Antibody variants against a DUF3892 domain-containing protein

The site on this DUF3892 domain-containing protein mixes acidic and basic side chains with aromatic rings and small nonpolar groups. An antibody Fv must cover the nonpolar surface while compensating any polar groups it takes out of water. All structures and binding effects here are computed, and only experiments could confirm them.

Target sequence: MAKWADYGISAVRYNAAHTHINRVRAHPDNGDTIGAAVEYERAVIVKAIKDGYSFITIVSSGGNWQKGQPVYIIKVNGVEYIKTVDNGKEQDNLENLPEF

Starting antibody: VH: EVQLVESGGGLVQPGGSLRLSCAASGFTFSNFFMNWVRQAPGKGLEWVGEIKGRYNGYTTHYAESVKGRFTISRDDSKNSLYLQMNSLKTEDTAVYYCARLRKILSYLGGYPVKESPWGQGTTVTVSS VL: DIVMTQTPLSLSVTPGQPASISCKSSQSLLDEFGVQRLNWVLQKPGQSPQRLIYEASNRDSGVPDRFSGSGSGTDFTLKISRVEAEDVGVYYCMQDLDLPTFGQGTKLEIK

In silico complex, binder last:
């Protein structure tokens, strides 16, 4: 089975204002399997994306992982954000992922 | 199998222009940063520039020696990387490689990408 | 840009003898997560470059254990404990802390 990305993000913790991610729960995509989750600080994810690693959101359904949306670094007014869609807002946004 | 194949090299006069292409296969091209690296005759490797992938807005960066003269672009629908070289100088004479210079990040805990492919190169000669 | 300086630029070695290559960077290659962003790359005659060592001291898959990397900060070393004929080529250090830069290369030849 072909990999969807290098890592899949299954859950997110935002700051209180819901404008920036504090932490994510991410899993390596092994091609045949989705590996065990590890929690990462926002800075680690930003550095990994800038270093060329790809991230995708993943959702658990029926005991299986489902492919979500690609995760991007998008600039809004000169500031970098982590997003699955270019919506012009000055905030991180991984859409409908569970929060933890 | 991951492959990179460069083309478009040739002989050009100083001040001229040339466009190099790199055809990629065997991997999801749009996910990866792509790089141009050159090697002048009898000299070492010199990084020329990079273009980032779709997750990083396709931004470009260049070595100081080529800024303003060279432009890197990509067409993810064709799995192709390009280098437009303008205002060529004799010191631009080199073999030009396209390469996937993947960083390994031990602090992520994932398995490393084992392949860091380079093409076989295409020769650019800039002389009168 | 981060300047990488290799010494020596050329080595001539009898098979079975050790070899050592030094690489110095113009600034520390230690990143904010404690990783030394230094790689060693080999270009064998007539071949494209291939990575041997990442993060200063980790061998890539398939690289023989006679190759070892060490160092930290600005000073790094590649050692070959017993040089073999297939080790001929040009060795480069390369940093990936920022935009990549290479050392000048060290040509390894057999006497």
């Amino acid at each position: 089975m072909a990999k969807w990305a290098d890592y899949g993000i299954s859950a997110v913790r935002y700051n209180a204002a819901h404008t920036h991610i504090n932490r994510v729960r991410a899993h390596p995509d092994n091609g045949d399997t989705i590996g065990a989750a590890v929690e990462y600080e926002r800075a680690v994810i930003v550095k990994a994306i800038k270093d060329g690693y790809s991230f995708i959101t993943i959702v658990s359904s029926g005991g299986n992982w489902q492919k979500g949306q690609p995760v991007y670094i998008i600039k809004v007014n000169g500031v970098e954000y982590i997003k699955t869609v270019d919506n012009g807002k000055e905030q991180d946004n991984l859409e409908n992922l569970p929060e933890f | 199998e991951v492959q990179l194949v460069e083309s478009g090299g040739g002989l050009v006069q100083p001040g001229g222009s040339l466009r190099l292409s790199c055809a990629a296969s065997g991997f999801t091209f749009s996910n990866f940063f792509m790089n141009w690296v050159r090697q002048a005759p009898g000299k070492g490797l010199e990084w020329v520039g990079e273009i980032k992938g779709r997750y990083n807005g396709y931004t470009t960066h260049y070595a100081e020696s080529v800024k303003g003269r060279f432009t890197i672009s990509r067409d993810d629908s064709k799995n192709s990387l390009y280098l437009q070289m303008n205002s060529l100088k004799t010191e631009d004479t080199a073999v030009y490689y396209c390469a996937r210079l993947r960083k390994i990040l031990s602090y992520l805990g994932g398995y490393p990408v084992k392949e860091s492919p380079w093409g076989q190169g295409t020769t650019v000669t800039v002389s009168s | 840009d981060i300047v990488m300086t290799q010494t020596p630029l050329s080595l001539s070695v009898t098979p079975g003898q050790p070899a050592s290559i030094s690489c110095k960077s113009s600034q520390s290659l230690l990143d904010e997560f404690g990783v030394q962003r230094l790689n060693w790359v080999l270009q064998k005659p007539g071949q494209s470059p291939q990575r041997l060592i990442y993060e200063a001291s980790n061998r890539d898959s398939g690289v023989p254990d006679r190759f070892s990397g060490s160092g930290s900060g600005t000073d790094f070393t590649l050692k070959i404990s017993r040089v073999e004929a297939e080790d001929v080529g040009v060795y480069y250090c390369m940093q990936d802390l920022d935009l990549p830069t290479f050392g000048q290369g060290t040509k390894l030849e057999i006497k």

Numbering is sequential along each chain. Each variant is compared with the parent, the best design at that point.

What does heavy-chain G109E do in CDR-H3?

Prediction: It is predicted to improve binding greatly. Glycine only grazes target Tyr7 and Tyr40, whereas Glu109 hydrogen-bonds to both through its backbone and rests against target Val38. Better seating of the loop may matter more than the added charge, apparently outweighing contacts lost by heavy-chain Asn31 and Leu105. This variant becomes the parent.

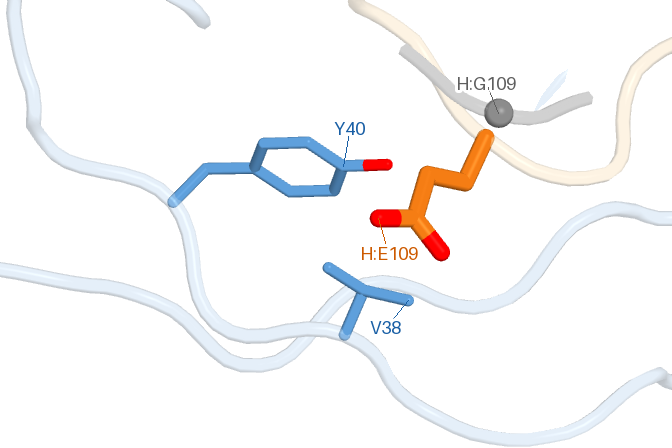
Heavy-chain G109E, with the old residue in gray, the new in orange, and target Val38 and Tyr40 in blue. The close-ups each come from a single predicted structure, whose polar contacts are dashed; the description keeps to bonds found in a majority of the models.

What happens when heavy-chain F33L and Y107R join light-chain D31S?

Prediction: The combination is predicted to impair binding severely. In the parent, heavy-chain Phe33 covers target Lys50, Asp51 and Gly52, heavy-chain Tyr107 meets target Val44, and light-chain Asp31 brushes target Lys47. The variant has no reliable bound structure, and no single mutation can be blamed. The parent stays.

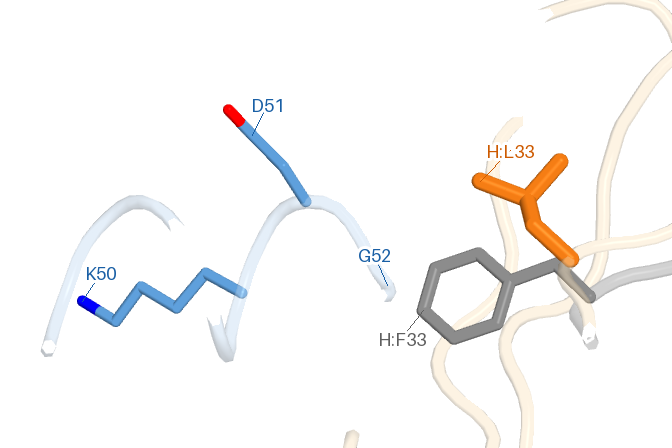
Heavy-chain F33L beside target Lys50, Asp51 and Gly52.

How does heavy-chain Y111E fare in CDR-H3?

Prediction: Predicted binding is strongly impaired, so tyrosine stays. The ring lightly touches target Lys3, Tyr7 and Pro28, while glutamate skims target Lys3, Pro28 and Asn30. Such faint contacts do not explain so large a loss.

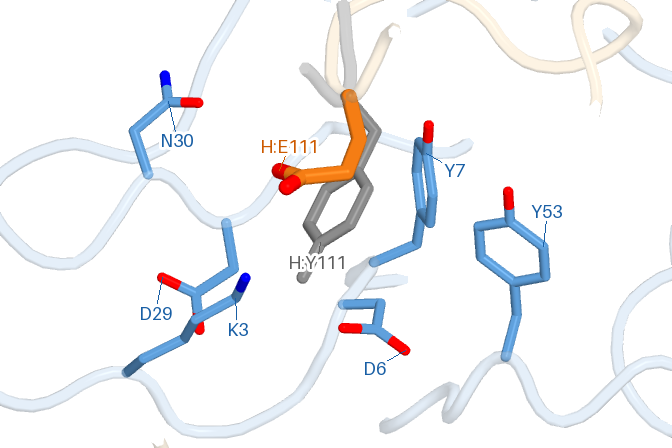
Heavy-chain Y111E near target Lys3, Asp6, Tyr7 and Asn30.

What follows from combining heavy-chain Y55A, L105A and Y111R?

Prediction: Together they are predicted to improve binding. In CDR-H2, Ala55 trades the ring's packing against target Ser54, Pro70 and Tyr72 for a backbone-to-backbone hydrogen bond with target Ile73. Ala105 gives up target Lys47 and Ala48 but stays against Tyr53 and bonds to it through the binder backbone. The backbone of Arg111 bonds to target Tyr7. Smaller side chains may allow a closer approach, though the credit cannot be divided. All three are carried forward.

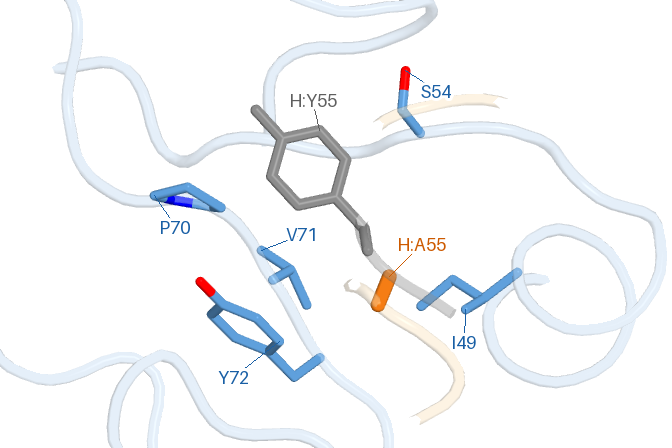
Heavy-chain Y55A with target Ser54, Pro70 and Tyr72.

What if heavy-chain A55Y returns tyrosine to CDR-H2?

Prediction: The reversal is predicted to impair binding sharply. Alanine's backbone bonds to target Ile73, but tyrosine yields no dependable model of the complex. Earlier parents accommodate this ring, so its bulk may conflict specifically with the present arrangement. Alanine remains.

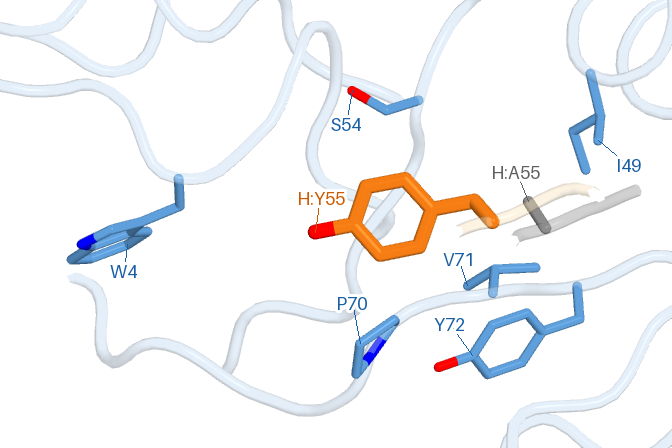
Heavy-chain A55Y near target Ile49, Ser54, Pro70 and Tyr72.

What is the effect of heavy-chain K103M in CDR-H3?

Prediction: This mutation is predicted to impair binding greatly. Lysine forms a salt bridge with target Asp51, and its backbone bonds to target Tyr53. Methionine lies against target Asp51 and Gly52 but makes neither interaction, and heavy-chain Arg102 loses its bridge to target Asp6. Nonpolar contact seems a poor substitute beside an acid. Lysine is kept.

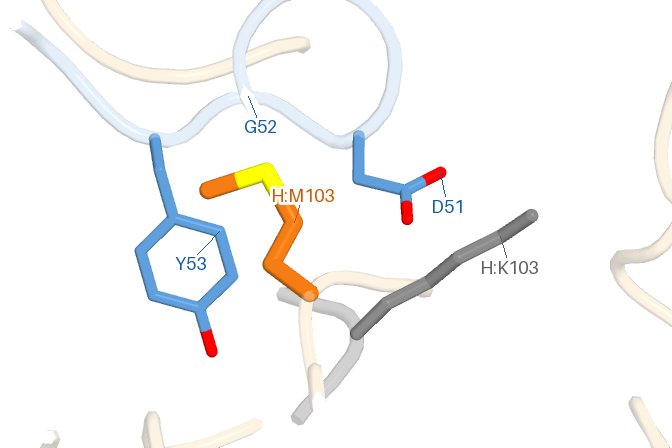
Heavy-chain K103M beside target Asp51, Gly52 and Tyr53.

What comes of restoring a CDR-H3 tyrosine with heavy-chain R111Y?

Prediction: Binding is predicted to improve, making this the new parent. Both residues bond to target Tyr7 through their backbone. Heavy-chain Gly110 now does so too, although heavy-chain Leu108 leaves target Tyr53. The ring may favor a better loop shape, and arginine is probably not the source of the earlier triple mutation's gain.

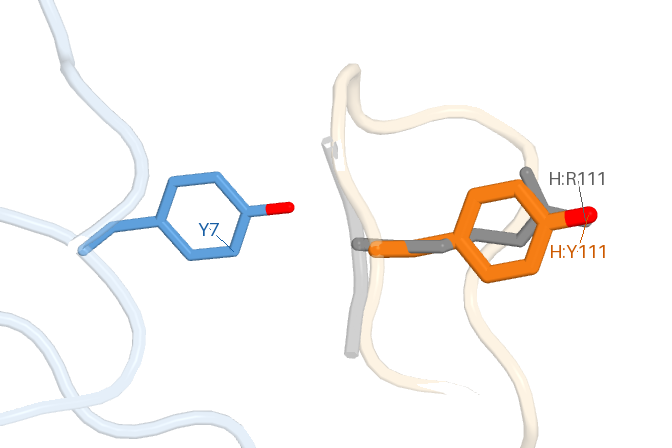
Heavy-chain R111Y with target Tyr7.

How does the interface respond to light-chain E32T in CDR-L1?

Prediction: The change is predicted to impair binding severely. Glutamate lies along target Lys47 and pairs with its charge. The shorter, neutral threonine only grazes target Val44, and the antibody sits differently on the target. The salt bridge may help set the orientation, and glutamate stays.

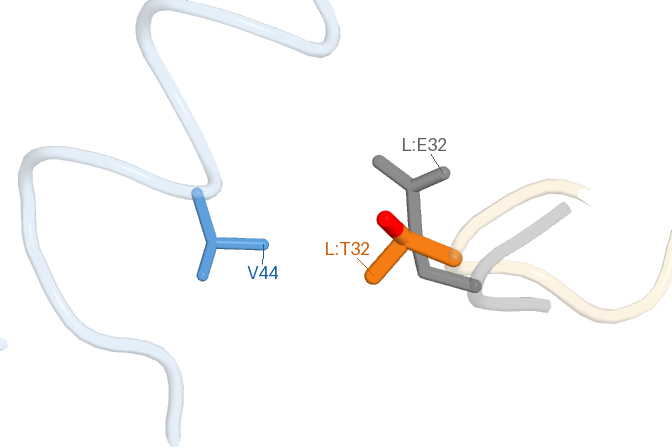
Light-chain E32T near target Val44, with the parent laid onto the new pose.

What do heavy-chain A55K, K103H and G110F do together?

Prediction: They are predicted to impair binding greatly, and none is kept. The parent's backbone at these positions bonds to target Ile73, Tyr53 and Tyr7, respectively, and Lys103 also pairs with target Asp51. The variant cannot be placed with confidence. Crowding or a lost charge could be responsible, but their effects cannot be separated.

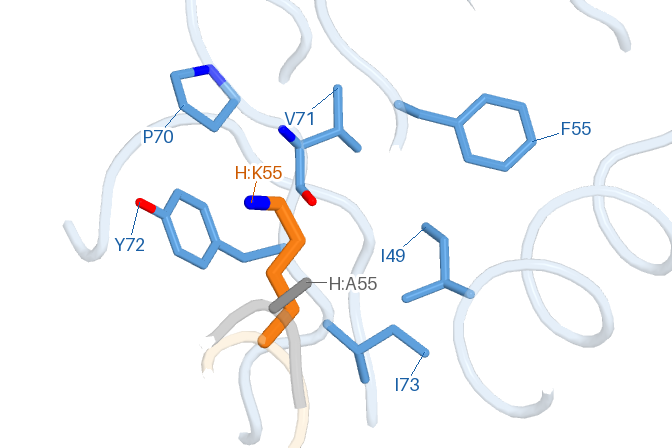
Heavy-chain A55K laid onto the parent's pose, near target Ile49, Tyr72 and Ile73.

What does heavy-chain Y107L change in CDR-H3?

Prediction: Leucine is predicted to impair binding strongly. Tyrosine lies against Val44, Lys47 and Ala48 on the target helix and hydrogen-bonds to target Asp51. Leucine, which lacks both ring and hydroxyl, gives no trustworthy bound structure. The parent stands.

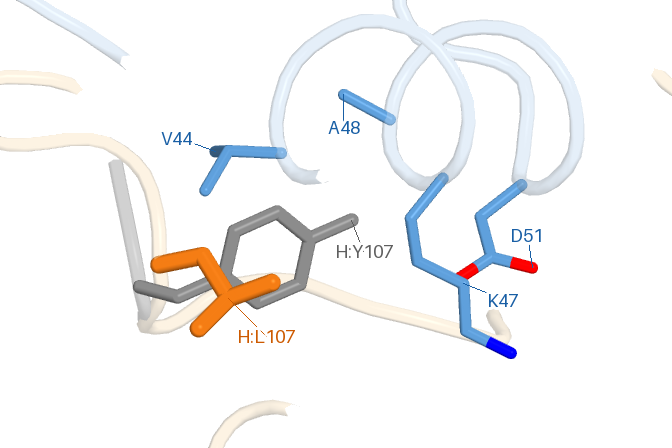
Heavy-chain Y107L beside target Val44, Lys47, Ala48 and Asp51.

And heavy-chain Y107I?

Prediction: This too is predicted to impair binding severely, and it is set aside. With isoleucine replacing the ring on the target helix, the antibody's placement is again uncertain. Both results suggest that hydrophobicity alone is insufficient here, without showing whether the ring or the hydroxyl matters more.

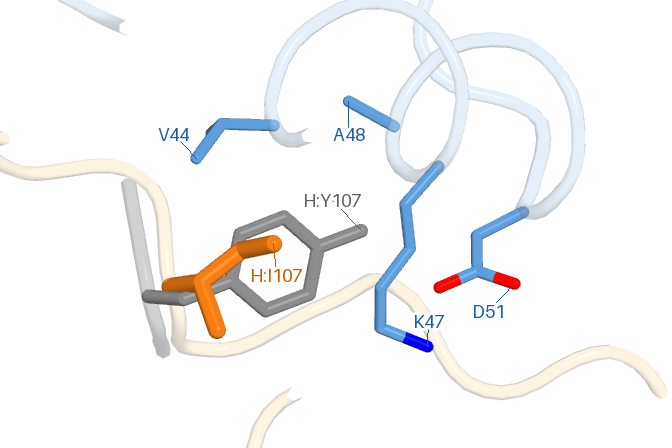
Heavy-chain Y107I with target Val44, Lys47, Ala48 and Asp51.

What happens with heavy-chain R102V in CDR-H3?

Prediction: Valine is predicted to improve binding. Arginine pairs with target Asp6 and leans on target Tyr53, while valine makes no lasting target contact. Heavy-chain Lys114 takes over both interactions, so removing arginine may make room for a better-placed positive charge. This variant becomes the parent.

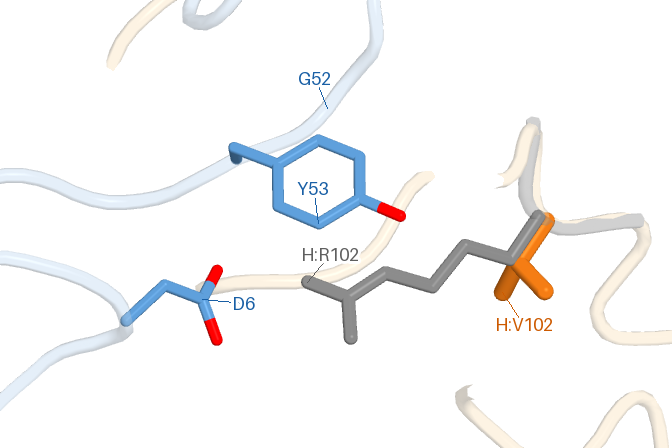
Heavy-chain R102V near target Asp6, Gly52 and Tyr53.

How does heavy-chain K103Y compare?

Prediction: It is predicted to impair binding, so lysine remains. Tyrosine keeps the packing against target Asp51 and the backbone's bond to target Tyr53, but loses the salt bridge. Heavy-chain Gly110 also loses its bond to target Tyr7. Taken with methionine, this suggests that the position needs its positive charge.

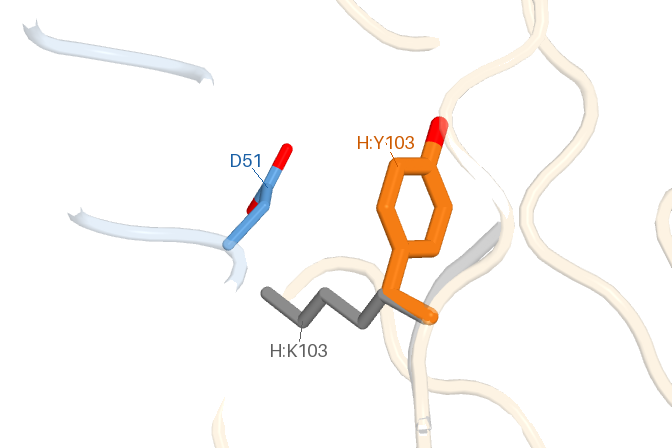
Heavy-chain K103Y beside target Asp51.

What about heavy-chain I104V, next along CDR-H3?

Prediction: Predicted binding is essentially unchanged. Either side chain only brushes target Tyr53, so trimming a carbon probably removes little from the interface. The parent keeps isoleucine.

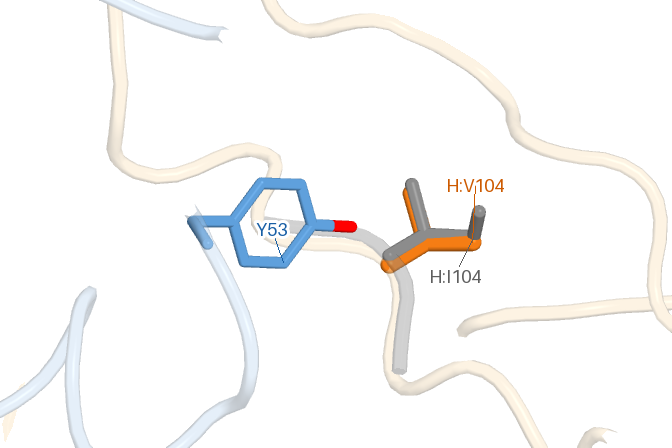
Heavy-chain I104V near target Tyr53.

What does light-chain F33Y do in CDR-L1?

Prediction: Binding is expected to stay about the same. Both rings rest on target Val44 and Lys47, and the added hydroxyl brings no evident benefit. Heavy-chain Tyr107 loses a hydrogen bond to the backbone of target Ala48 at little apparent cost. Phenylalanine is retained.

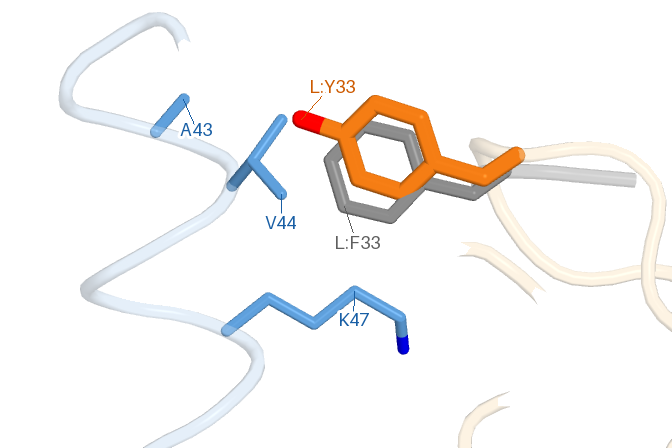
Light-chain F33Y with target Ala43, Val44 and Lys47.

What results from heavy-chain L108F in CDR-H3?

Prediction: Phenylalanine is predicted to impair binding. Leucine fits against target Tyr7, Tyr40 and Ala48, and the ring additionally reaches target Val44, Ile45 and Phe55. The contacts alone do not explain the loss, though the larger group may crowd this nonpolar patch. Leucine stays.

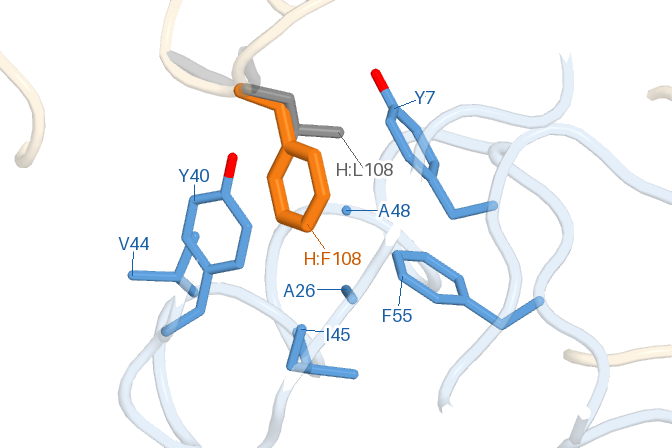
Heavy-chain L108F among target Tyr7, Tyr40, Val44, Ile45, Ala48 and Phe55.

The best design overall carries heavy-chain Y55A, R102V, L105A and G109E, with the light chain unchanged. It is predicted to bind far better than the starting antibody, and its interface is modelled with confidence.

Final antibody: VH: EVQLVESGGGLVQPGGSLRLSCAASGFTFSNFFMNWVRQAPGKGLEWVGEIKGRANGYTTHYAESVKGRFTISRDDSKNSLYLQMNSLKTEDTAVYYCARLVKIASYLEGYPVKESPWGQGTTVTVSS VL: DIVMTQTPLSLSVTPGQPASISCKSSQSLLDEFGVQRLNWVLQKPGQSPQRLIYEASNRDSGVPDRFSGSGSGTDFTLKISRVEAEDVGVYYCMQDLDLPTFGQGTKLEIK

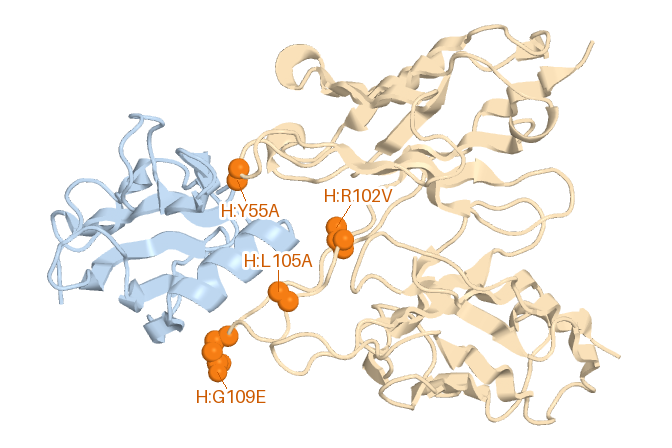
The final complex, with the target pale blue, the antibody pale orange, and side chains that differ from the start as orange spheres.

What does this target want from a binder?

The predictions favor matched charges: heavy-chain Lys103 for target Asp51, heavy-chain Lys114 for target Asp6, and light-chain Glu32, accompanied by Asp31, for target Lys47. They place aromatic rings along the target helix, with tyrosine at heavy-chain 107, phenylalanine at heavy-chain 33, and either at light-chain 33. Leucine suits heavy-chain 108, against target Tyr7 and Tyr40.

They also favor close backbone contact. Heavy-chain Glu109, Gly110 and Tyr111 gather around target Tyr7, while alanines at heavy-chain 55 and 105 bond to target Ile73 and Tyr53, although Ala105 is never tested alone. Valine is preferred to arginine at heavy-chain 102.

The predictions argue against neutralizing heavy-chain Lys103 or light-chain Glu32. On the heavy chain, they also disfavor leucine or isoleucine at 107, glutamate at 111, and an aromatic ring at 55 or 108 in this arrangement.